Editing a helical minibinder against the archaeal UPF0146 protein Mhar_2377

The target, UPF0146 protein Mhar_2377 or a domain of it, had this sequence: MPPIRGGEDLARFILARYSGKVVEVGIGAAPEVALLLVPQREVVATDKVGRALGGMAIVGDDIFSPSLDLYRGASLIYSIRPPLEIQLAMGRLAKKVGAEVMVRPLGDEIASIPGFRRTLVNSGEAWFYLFTPSPGGSAPSPPP

The starting design was a 74-residue minibinder: NHKKEVKKEFKKVKKKVEELLKIAKKTGNKNLEKFAIEAYEYAKKYKKKGKLEELEEILENLELVHKFILAMMQ

Structure prediction before any mutation:
């Protein structure tokens, strides 16, 4: 799949808002955003099958039965052109680890993720949806 | 021939890795250092296996990172 329009501006937005670890889910064969982040952040790139892509390691992970350590400590879990079921799974993971979610959809296919407020953001040539905890959705976790 | 093209492409990759490592050292950028080293390790494997297209892909990615880093330093 070709690179998205505005990938550099997407990367600039991520760098301005997030620090530390970021995770890309379903990177496919389009590493351009992740490549722009790597010099500035700890980037974990995941897909369902692990491999090397242009000099970058891609970690194999099933997001429906994920290895939680890949996502622990992440400030952001993001995906470019993911299917709806992947978007929902990202939301479940983000709740567990305290990350925000970002989705740049293929077209108009965008989820409503329980517990998150969805905002359409335009930044330079980039456009994407940002999912942040709902005002009431950040209530303290129940006791163990 | 193919073997000569692989060696030529690997030399280009090696030079770009060295350029990125200089920047990483000068700026204290450990993330860039890690990326450049990892890319070099993959490039060595691809050179040994004669994987020209994979070397070309690495070089393209290193050039993208280099351009972005230079822009961020402005």
């Amino acid at each position: 799949m070709p690179p998205i329009r505005g990938g550099e501006d997407l990367a600039r937005f991520i760098l301005a808002r997030y620090s530390g670890k970021v995770v890309e889910v379903g990177i496919g064969a389009a590493p351009e955003v992740a490549l722009l982040l790597v010099p500035q952040r700890e980037v974990v790139a995941t897909d369902k099958v692990g491999r090397a892509l242009g000099g970058m390691a891609i970690v194999g992970d099933d997001i429906f039965s994920p290895s939680l350590d890949l996502y622990r400590g992440a400030s952001l879990i993001y995906s470019i052109r993911p299917p709806l079921e992947i978007q929902l799974a990202m939301g479940r993971l983000a709740k567990k680890v305290g990350a925000e979610v970002m989705v740049r959809p293929l077209g108009d296919e965008i989820a409503s993720i329980p517990g998150f407020r969805r905002t359409l953001v335009n930044s330079g040539e980039a456009w994407f949806y940002l999912f942040t905890p709902s005002p009431g959705g950040s209530a303290p976790s129940p006791p163990p | 021939n193919h073997k000569k093209e692989v060696k030529k492409e690997f030399k280009k990759v090696k030079k770009k890795v060295e350029e990125l490592l200089k920047i990483a050292k000068k700026t204290g950028n450990k993330n860039l250092e890690k990326f450049a080293i990892e890319a070099y390790e993959y490039a060595k494997k691809y050179k040994k296996k004669g994987k020209l297209e994979e070397l070309e892909e690495i070089l393209e990615n290193l050039e993208l990172v280099h351009k972005f880093i230079l822009a961020m330093m402005q």

The site combined a helical surface of the target (Glu8, Arg12, Leu15, Glu32, Leu35, Leu36 and Val38) with two of its loops, one running from Pro39 to Glu42 and the other through Gly54 and Gly55. From the binder's second helix, Phe35 lay against target Leu35 and Val38, and Tyr42 against Ala52 and Gly55. The third helix laid binder Leu64, Val65 and Phe68 across the helical surface. Binder Asn29 and Asn61 made hydrogen bonds to the target backbone at Pro39 and Gly54, respectively.

All structures and effects described here came from structure prediction, and real binding may differ.

The first mutant, Phe35Asn, had reduced predicted binding. The asparagine still reached target Val38 but not Leu35, which also lost its contact with binder Leu64. A small polar amide was probably a poor substitute for an aromatic ring on this hydrophobic patch. The starting design was retained.

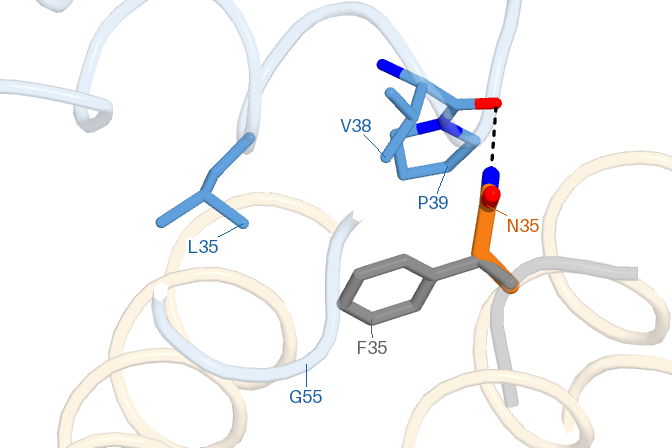
Phe35Asn is shown with the old side chain in gray, the new one in orange, and target Leu35, Val38, Pro39 and Gly55 in blue. Throughout, dashed lines are the polar contacts of just the one model drawn; the description keeps to bonds found in a majority of the models.

Ile58Leu, in the third helix, left predicted binding essentially unchanged and was not kept. Isoleucine had rested against target Gly54 and Gly55, whereas leucine only grazed them. The two side chains are equal in size and differ in branching, so the exact fit here seemed to matter little.

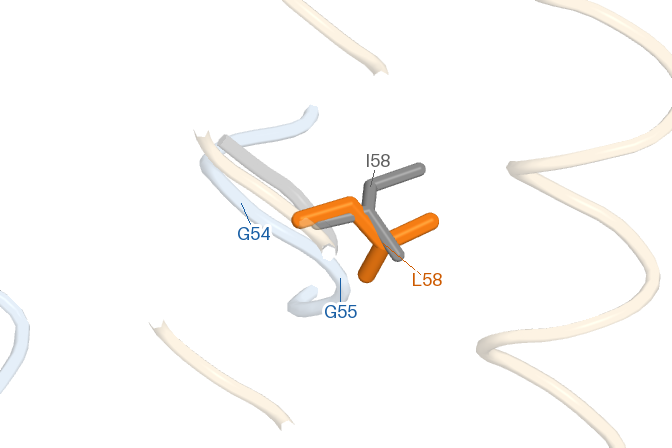
Ile58Leu is shown beside target Gly54 and Gly55.

Phe35Glu, Glu57Phe and Ile69Val together had a strongly negative predicted effect and were discarded. The original residues had touched target Leu35 and Val38, Gly54, and Pro39, respectively, but the mutant could not be placed reliably on the target. A charge facing the hydrophobic patch was a plausible cause, although the three edits could not be separated.

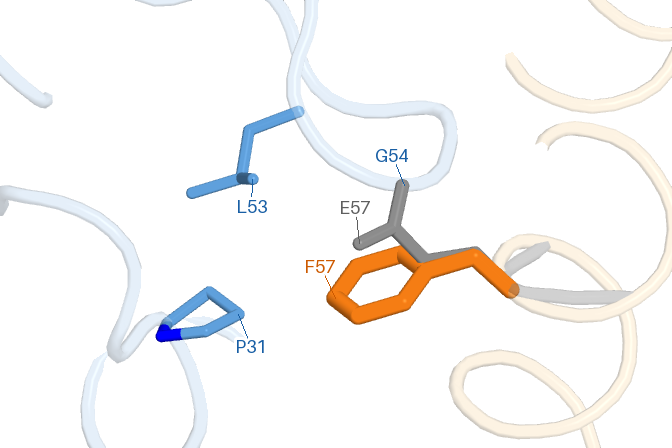
Glu57Phe is overlaid on the earlier design's pose, with target Pro31, Leu53 and Gly54.

With Asn31Val, Tyr42Leu and Met72Tyr, predicted binding was greatly reduced, and none was adopted. Binder Asn31 had met target Pro39 and Arg41, binder Tyr42 had covered Ala52 and Gly55, and binder Met72 had just brushed target Arg12. No dependable binding arrangement emerged, so the contacts could not show which edit was responsible.

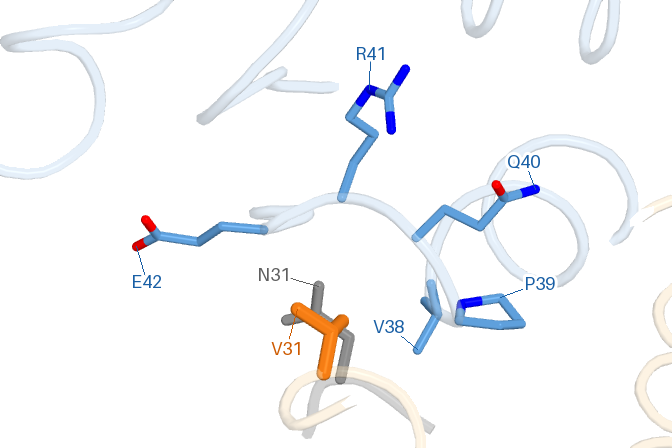
Asn31Val is shown with target residues Val38 through Glu42.

Asn31Arg improved predicted binding and became the best design so far. From the start of the second helix, the arginine kept the contacts with target Pro39 and Arg41 and extended to Glu42. Its length and positive charge probably suited that acidic residue. The gain came even though binder Glu57 lost touch with target Gly54, and binder Leu64 with target Leu35.

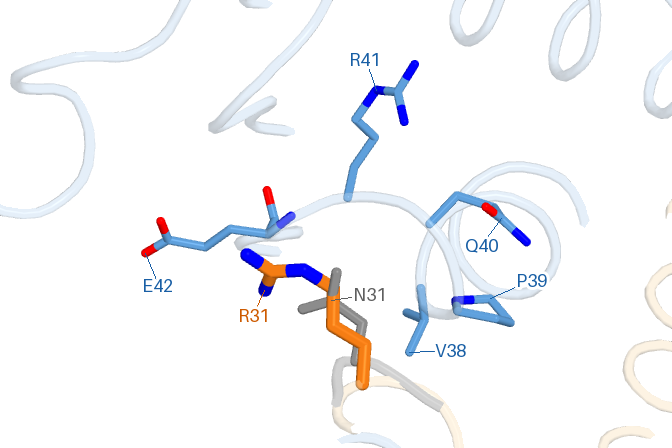
Asn31Arg is shown near target Pro39, Gln40, Arg41 and Glu42.

The predicted effect of adding Ala39Ile was positive, and the edit was carried forward. The alanine, midway along the binder's second helix, had scarcely reached target Gly55, while isoleucine settled against it. Glycine leaves its backbone exposed, and a larger nonpolar side chain likely filled the space above it.

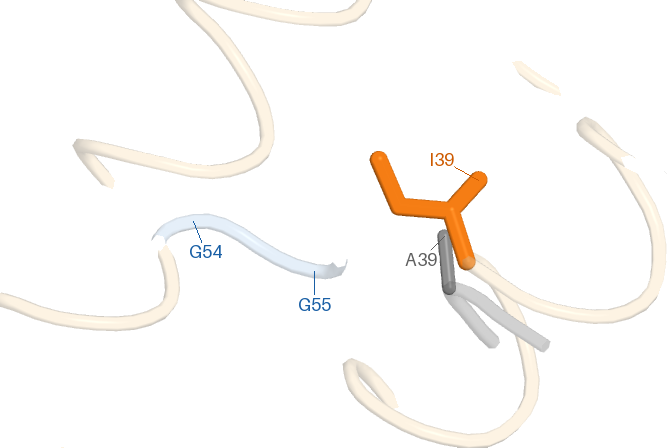
Ala39Ile is shown beside target Gly54 and Gly55.

Arg31Gln sharply reduced predicted binding, so arginine stayed. In the best design so far, arginine spanned the target loop from Pro39 to Glu42. The shorter, neutral glutamine retained Pro39, Gln40 and Arg41 but missed Glu42, supporting the idea that reach, positive charge or both were valuable here.

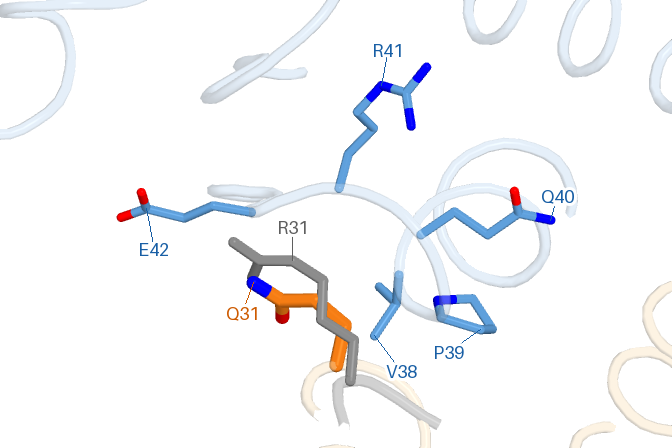
Arg31Gln is shown with target residues Val38 through Glu42.

Combining Lys7Glu, Glu38Gln and Ala71Ser had a roughly neutral predicted effect, and the set was left behind. Binder positions 7 and 38 made no lasting contact with the target before or after. Serine at position 71 formed a hydrogen bond to target Arg12, which alanine had only skimmed. Such a bond may add little when it has to compete with water.

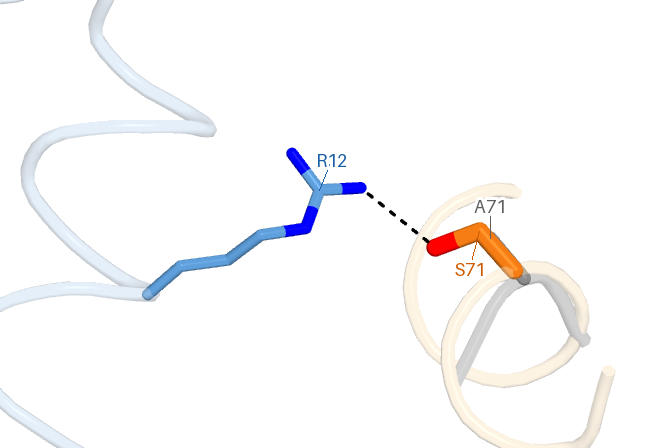
Ala71Ser is shown next to target Arg12.

A mutant carrying Lys49Glu, Leu64Tyr and Met72Leu had improved predicted binding, and all three edits entered the best design so far. Binder Tyr64 kept leucine's contacts with target Glu32 and Leu36, regained Leu35, and formed a hydrogen bond to the Glu32 backbone. Binder position 72 switched from target Leu15 to Gln40, binder Phe35 gained target Pro39, and binder position 49 stayed clear of the interface. Broader coverage by the tyrosine ring was a reasonable explanation, but no edit was tested alone.

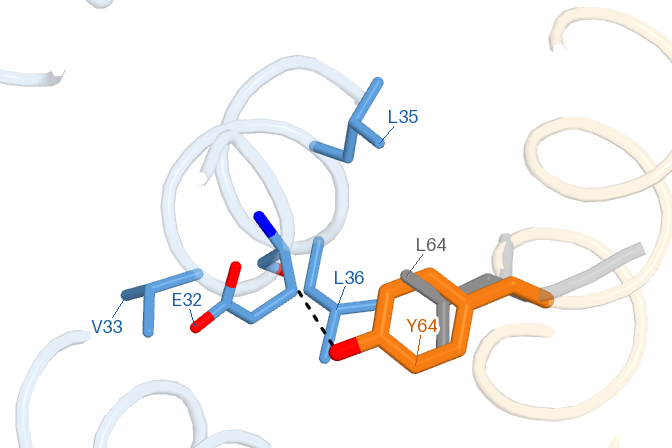
Leu64Tyr is shown among target Glu32, Val33, Leu35 and Leu36.

Ile39Gln had a negative predicted effect and was dropped. Glutamine still lay against target Gly55 and even added a hydrogen bond to its backbone, but binder Ile58 lost contact with that glycine, as did binder Ile69 with target Pro39. Nonpolar bulk apparently supported the overall fit better than an extra polar interaction.

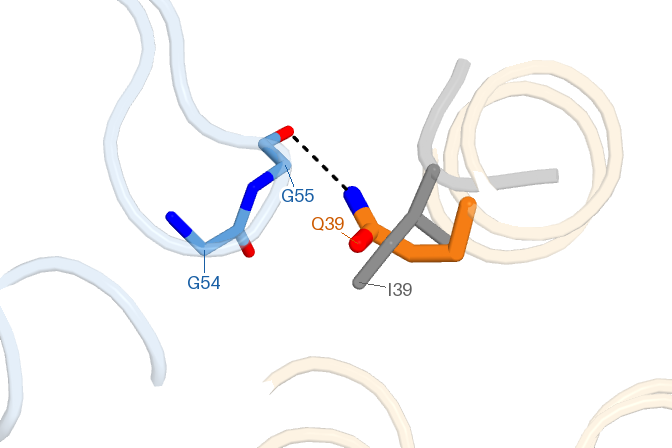
Ile39Gln is shown beside target Gly54 and Gly55.

After Tyr64Phe, predicted binding was about the same, and tyrosine was retained. Removing the hydroxyl eliminated the hydrogen bond to the backbone of target Glu32. The ring still met target Glu32 and Leu36 and exchanged Leu35 for Glu8. This suggested that the hydrogen bond was dispensable while an aromatic ring occupied the position.

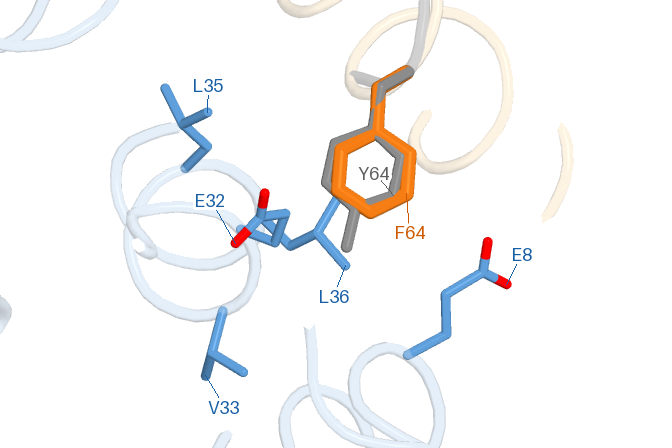
Tyr64Phe is shown with target Glu8, Glu32, Leu35 and Leu36.

Leu72Pro greatly reduced predicted binding and was rejected. The contact with target Gln40 disappeared, and binder Phe35 and Ile69 both parted from target Pro39. Proline lacks the backbone hydrogen that helical hydrogen bonding requires, so it may have distorted the end of the third helix and unsettled nearby contacts.

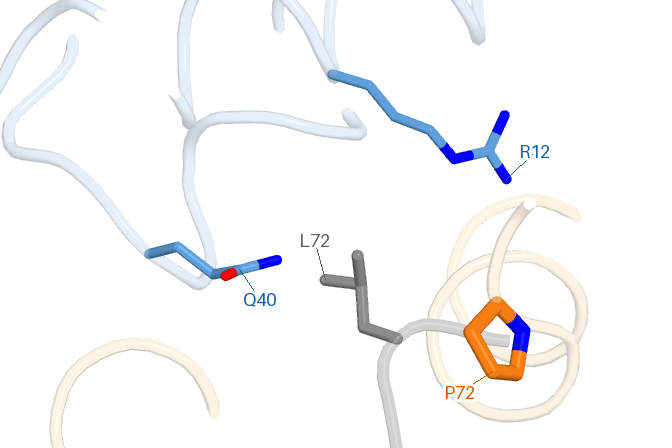
Leu72Pro is shown with target Arg12 and Gln40.

For Phe35Ile the predicted effect was negative, leaving phenylalanine in place. The ring had spanned target Leu35, Val38 and Pro39, whereas isoleucine reached only Val38. Binder Tyr64 also picked up target Glu8 and lost its hydrogen bond to Glu32. Since both asparagine and isoleucine fell short, this position seemed to need the breadth of a ring as well as hydrophobicity.

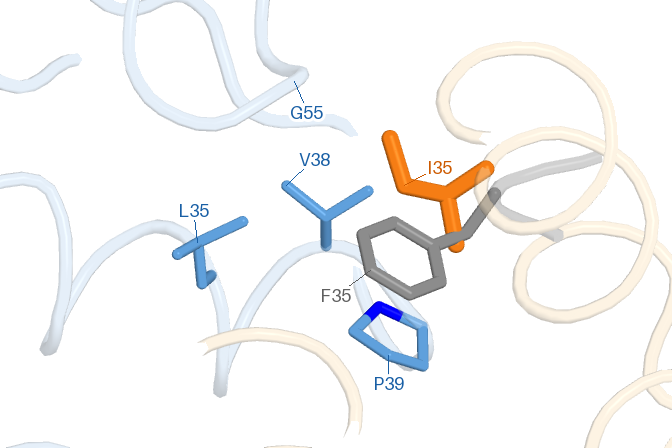
Phe35Ile is shown with target Leu35, Val38, Pro39 and Gly55.

Arg31Asp caused a large reduction in predicted binding and was set aside. Whereas arginine had lain along the target loop from Pro39 to Glu42, this mutant had no well-defined position on the target. Aspartate is short and negatively charged, so it probably gave up arginine's reach and may also have been repelled by target Glu42.

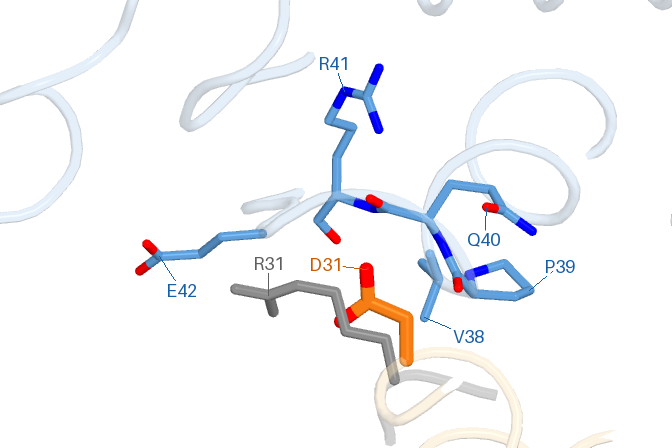
Arg31Asp is overlaid on the earlier design's pose, with target residues Val38 through Glu42.

With Phe68Ile, the predicted effect was strongly negative, and the best design so far stood. Phenylalanine had bridged target Glu8, Arg12, Leu15 and Leu36, of which isoleucine kept only Leu36. Although binder Ile58 gained target Gly54, binder Glu57 lost it, Phe35 lost target Pro39, and Tyr64 lost its backbone hydrogen bond. The large ring appeared to help seat the whole binder.

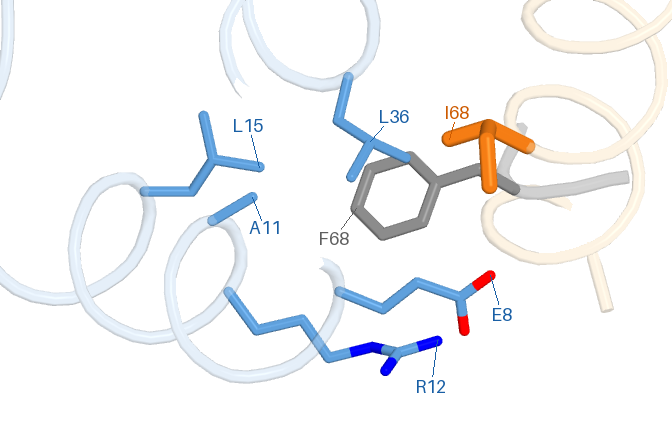
Phe68Ile is shown among target Glu8, Ala11, Arg12, Leu15 and Leu36.

Leu32Arg, Tyr42Ala and Asn61Leu, made together, severely reduced predicted binding and were not carried forward. Binder Leu32 had touched target Pro39, binder Tyr42 had covered target Ala52, Gly55 and Met56, and binder Asn61 had met target Leu35 while hydrogen bonding to Gly54. The mutant's placement was too uncertain to assign new contacts. The added charge, the missing ring and the lost amide could each have contributed.

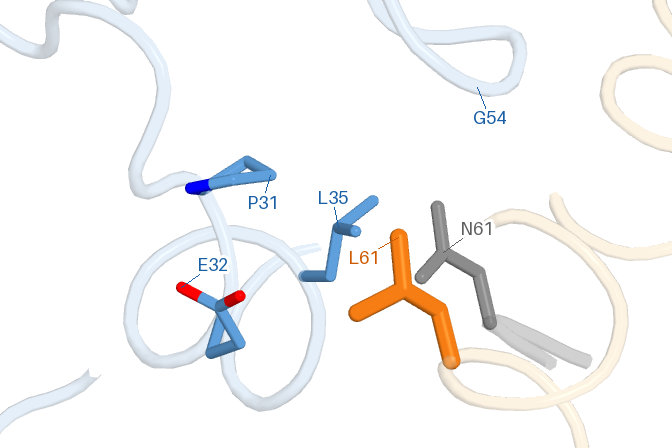
Asn61Leu is shown with target Pro31, Glu32, Leu35 and Gly54.

The combination of Arg31Pro, Ile39Asn and Glu57Ile had a large negative predicted effect and was discarded. Proline kept target Pro39 and Gln40 but lost Arg41 and Glu42, while binder positions 39 and 57 still touched target Gly55 and Gly54, respectively. Target Gly54 gained a backbone hydrogen bond with binder Tyr46 and a contact with Ile58, but lost its bond with Asn61. Binder Ile69 also left target Pro39. Removing arginine likely contributed, given the single edits at that position, though the other changes may have added to the loss.

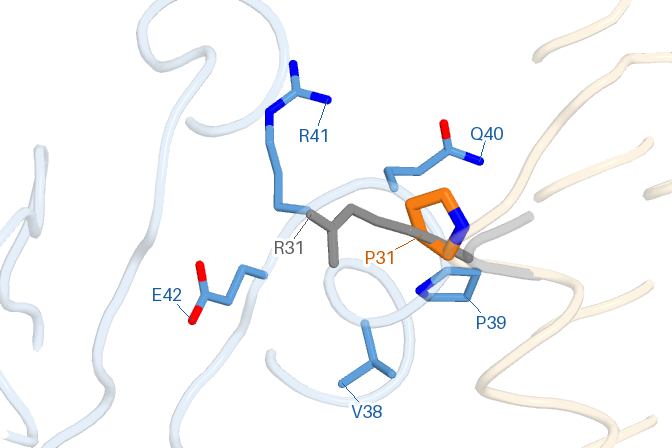
Arg31Pro is shown with target residues Val38 through Glu42.

Phe68Glu left predicted binding much reduced and was not adopted. Glutamate still touched target Glu8 and Leu36 but lost Arg12 and Leu15, and it brought its negative charge close to that of Glu8. Binder Leu72 shifted from target Gln40 to Arg12, Ile58 gained target Gly54, and Phe35 lost target Pro39. Repulsion may have played a part, but uncharged isoleucine had also fared badly, pointing to the missing ring as the shared cause.

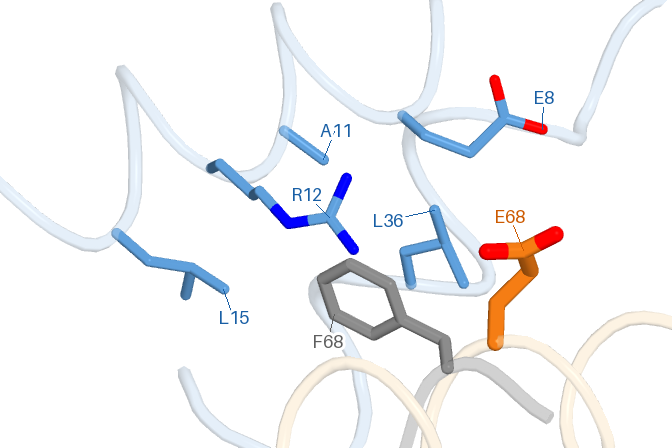
Phe68Glu is shown among target Glu8, Ala11, Arg12, Leu15 and Leu36.

The best design overall carried Asn31Arg, Ala39Ile, Lys49Glu, Leu64Tyr and Met72Leu. Its predicted binding was greatly improved over the start, and its interface was modelled with confidence. Its sequence was: NHKKEVKKEFKKVKKKVEELLKIAKKTGNKRLEKFAIEIYEYAKKYKKEGKLEELEEILENLEYVHKFILALMQ

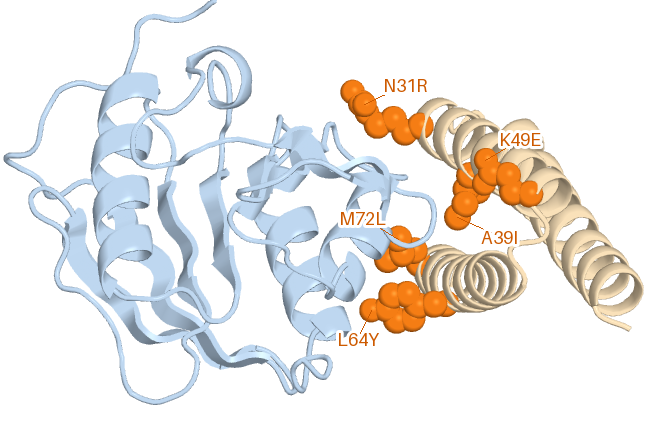
The final complex is shown with the target in pale blue, the binder in pale orange, and the side chains that differ from the start as orange spheres.

The predictions favored a binder that covered the target's helical surface with aromatic rings: Phe35 over target Leu35, Val38 and neighboring Pro39, and Phe68 among target Glu8, Arg12, Leu15 and Leu36. At binder position 64, tyrosine and phenylalanine served about equally against target Glu32 and Leu36. At the loops, the predictions preferred a long, positive arginine at binder position 31, reaching target Glu42, and a nonpolar isoleucine at binder position 39, over target Gly55. The favored design also kept hydrogen bonds from binder Asn29 and Asn61 to the target backbone, along with contacts from Leu32, Tyr42 and Ile69, although their separate contributions were not isolated.

The changes to avoid, according to the predictions, were smaller or polar replacements for the rings at binder positions 35 and 68, a shorter neutral residue at 31, a polar one at 39, acidic side chains facing target Glu8 or Glu42, and proline in the helix at binder position 72. Added hydrogen bonds did not reliably improve predicted binding, which seemed to depend more on broad nonpolar coverage and on a well-placed arginine.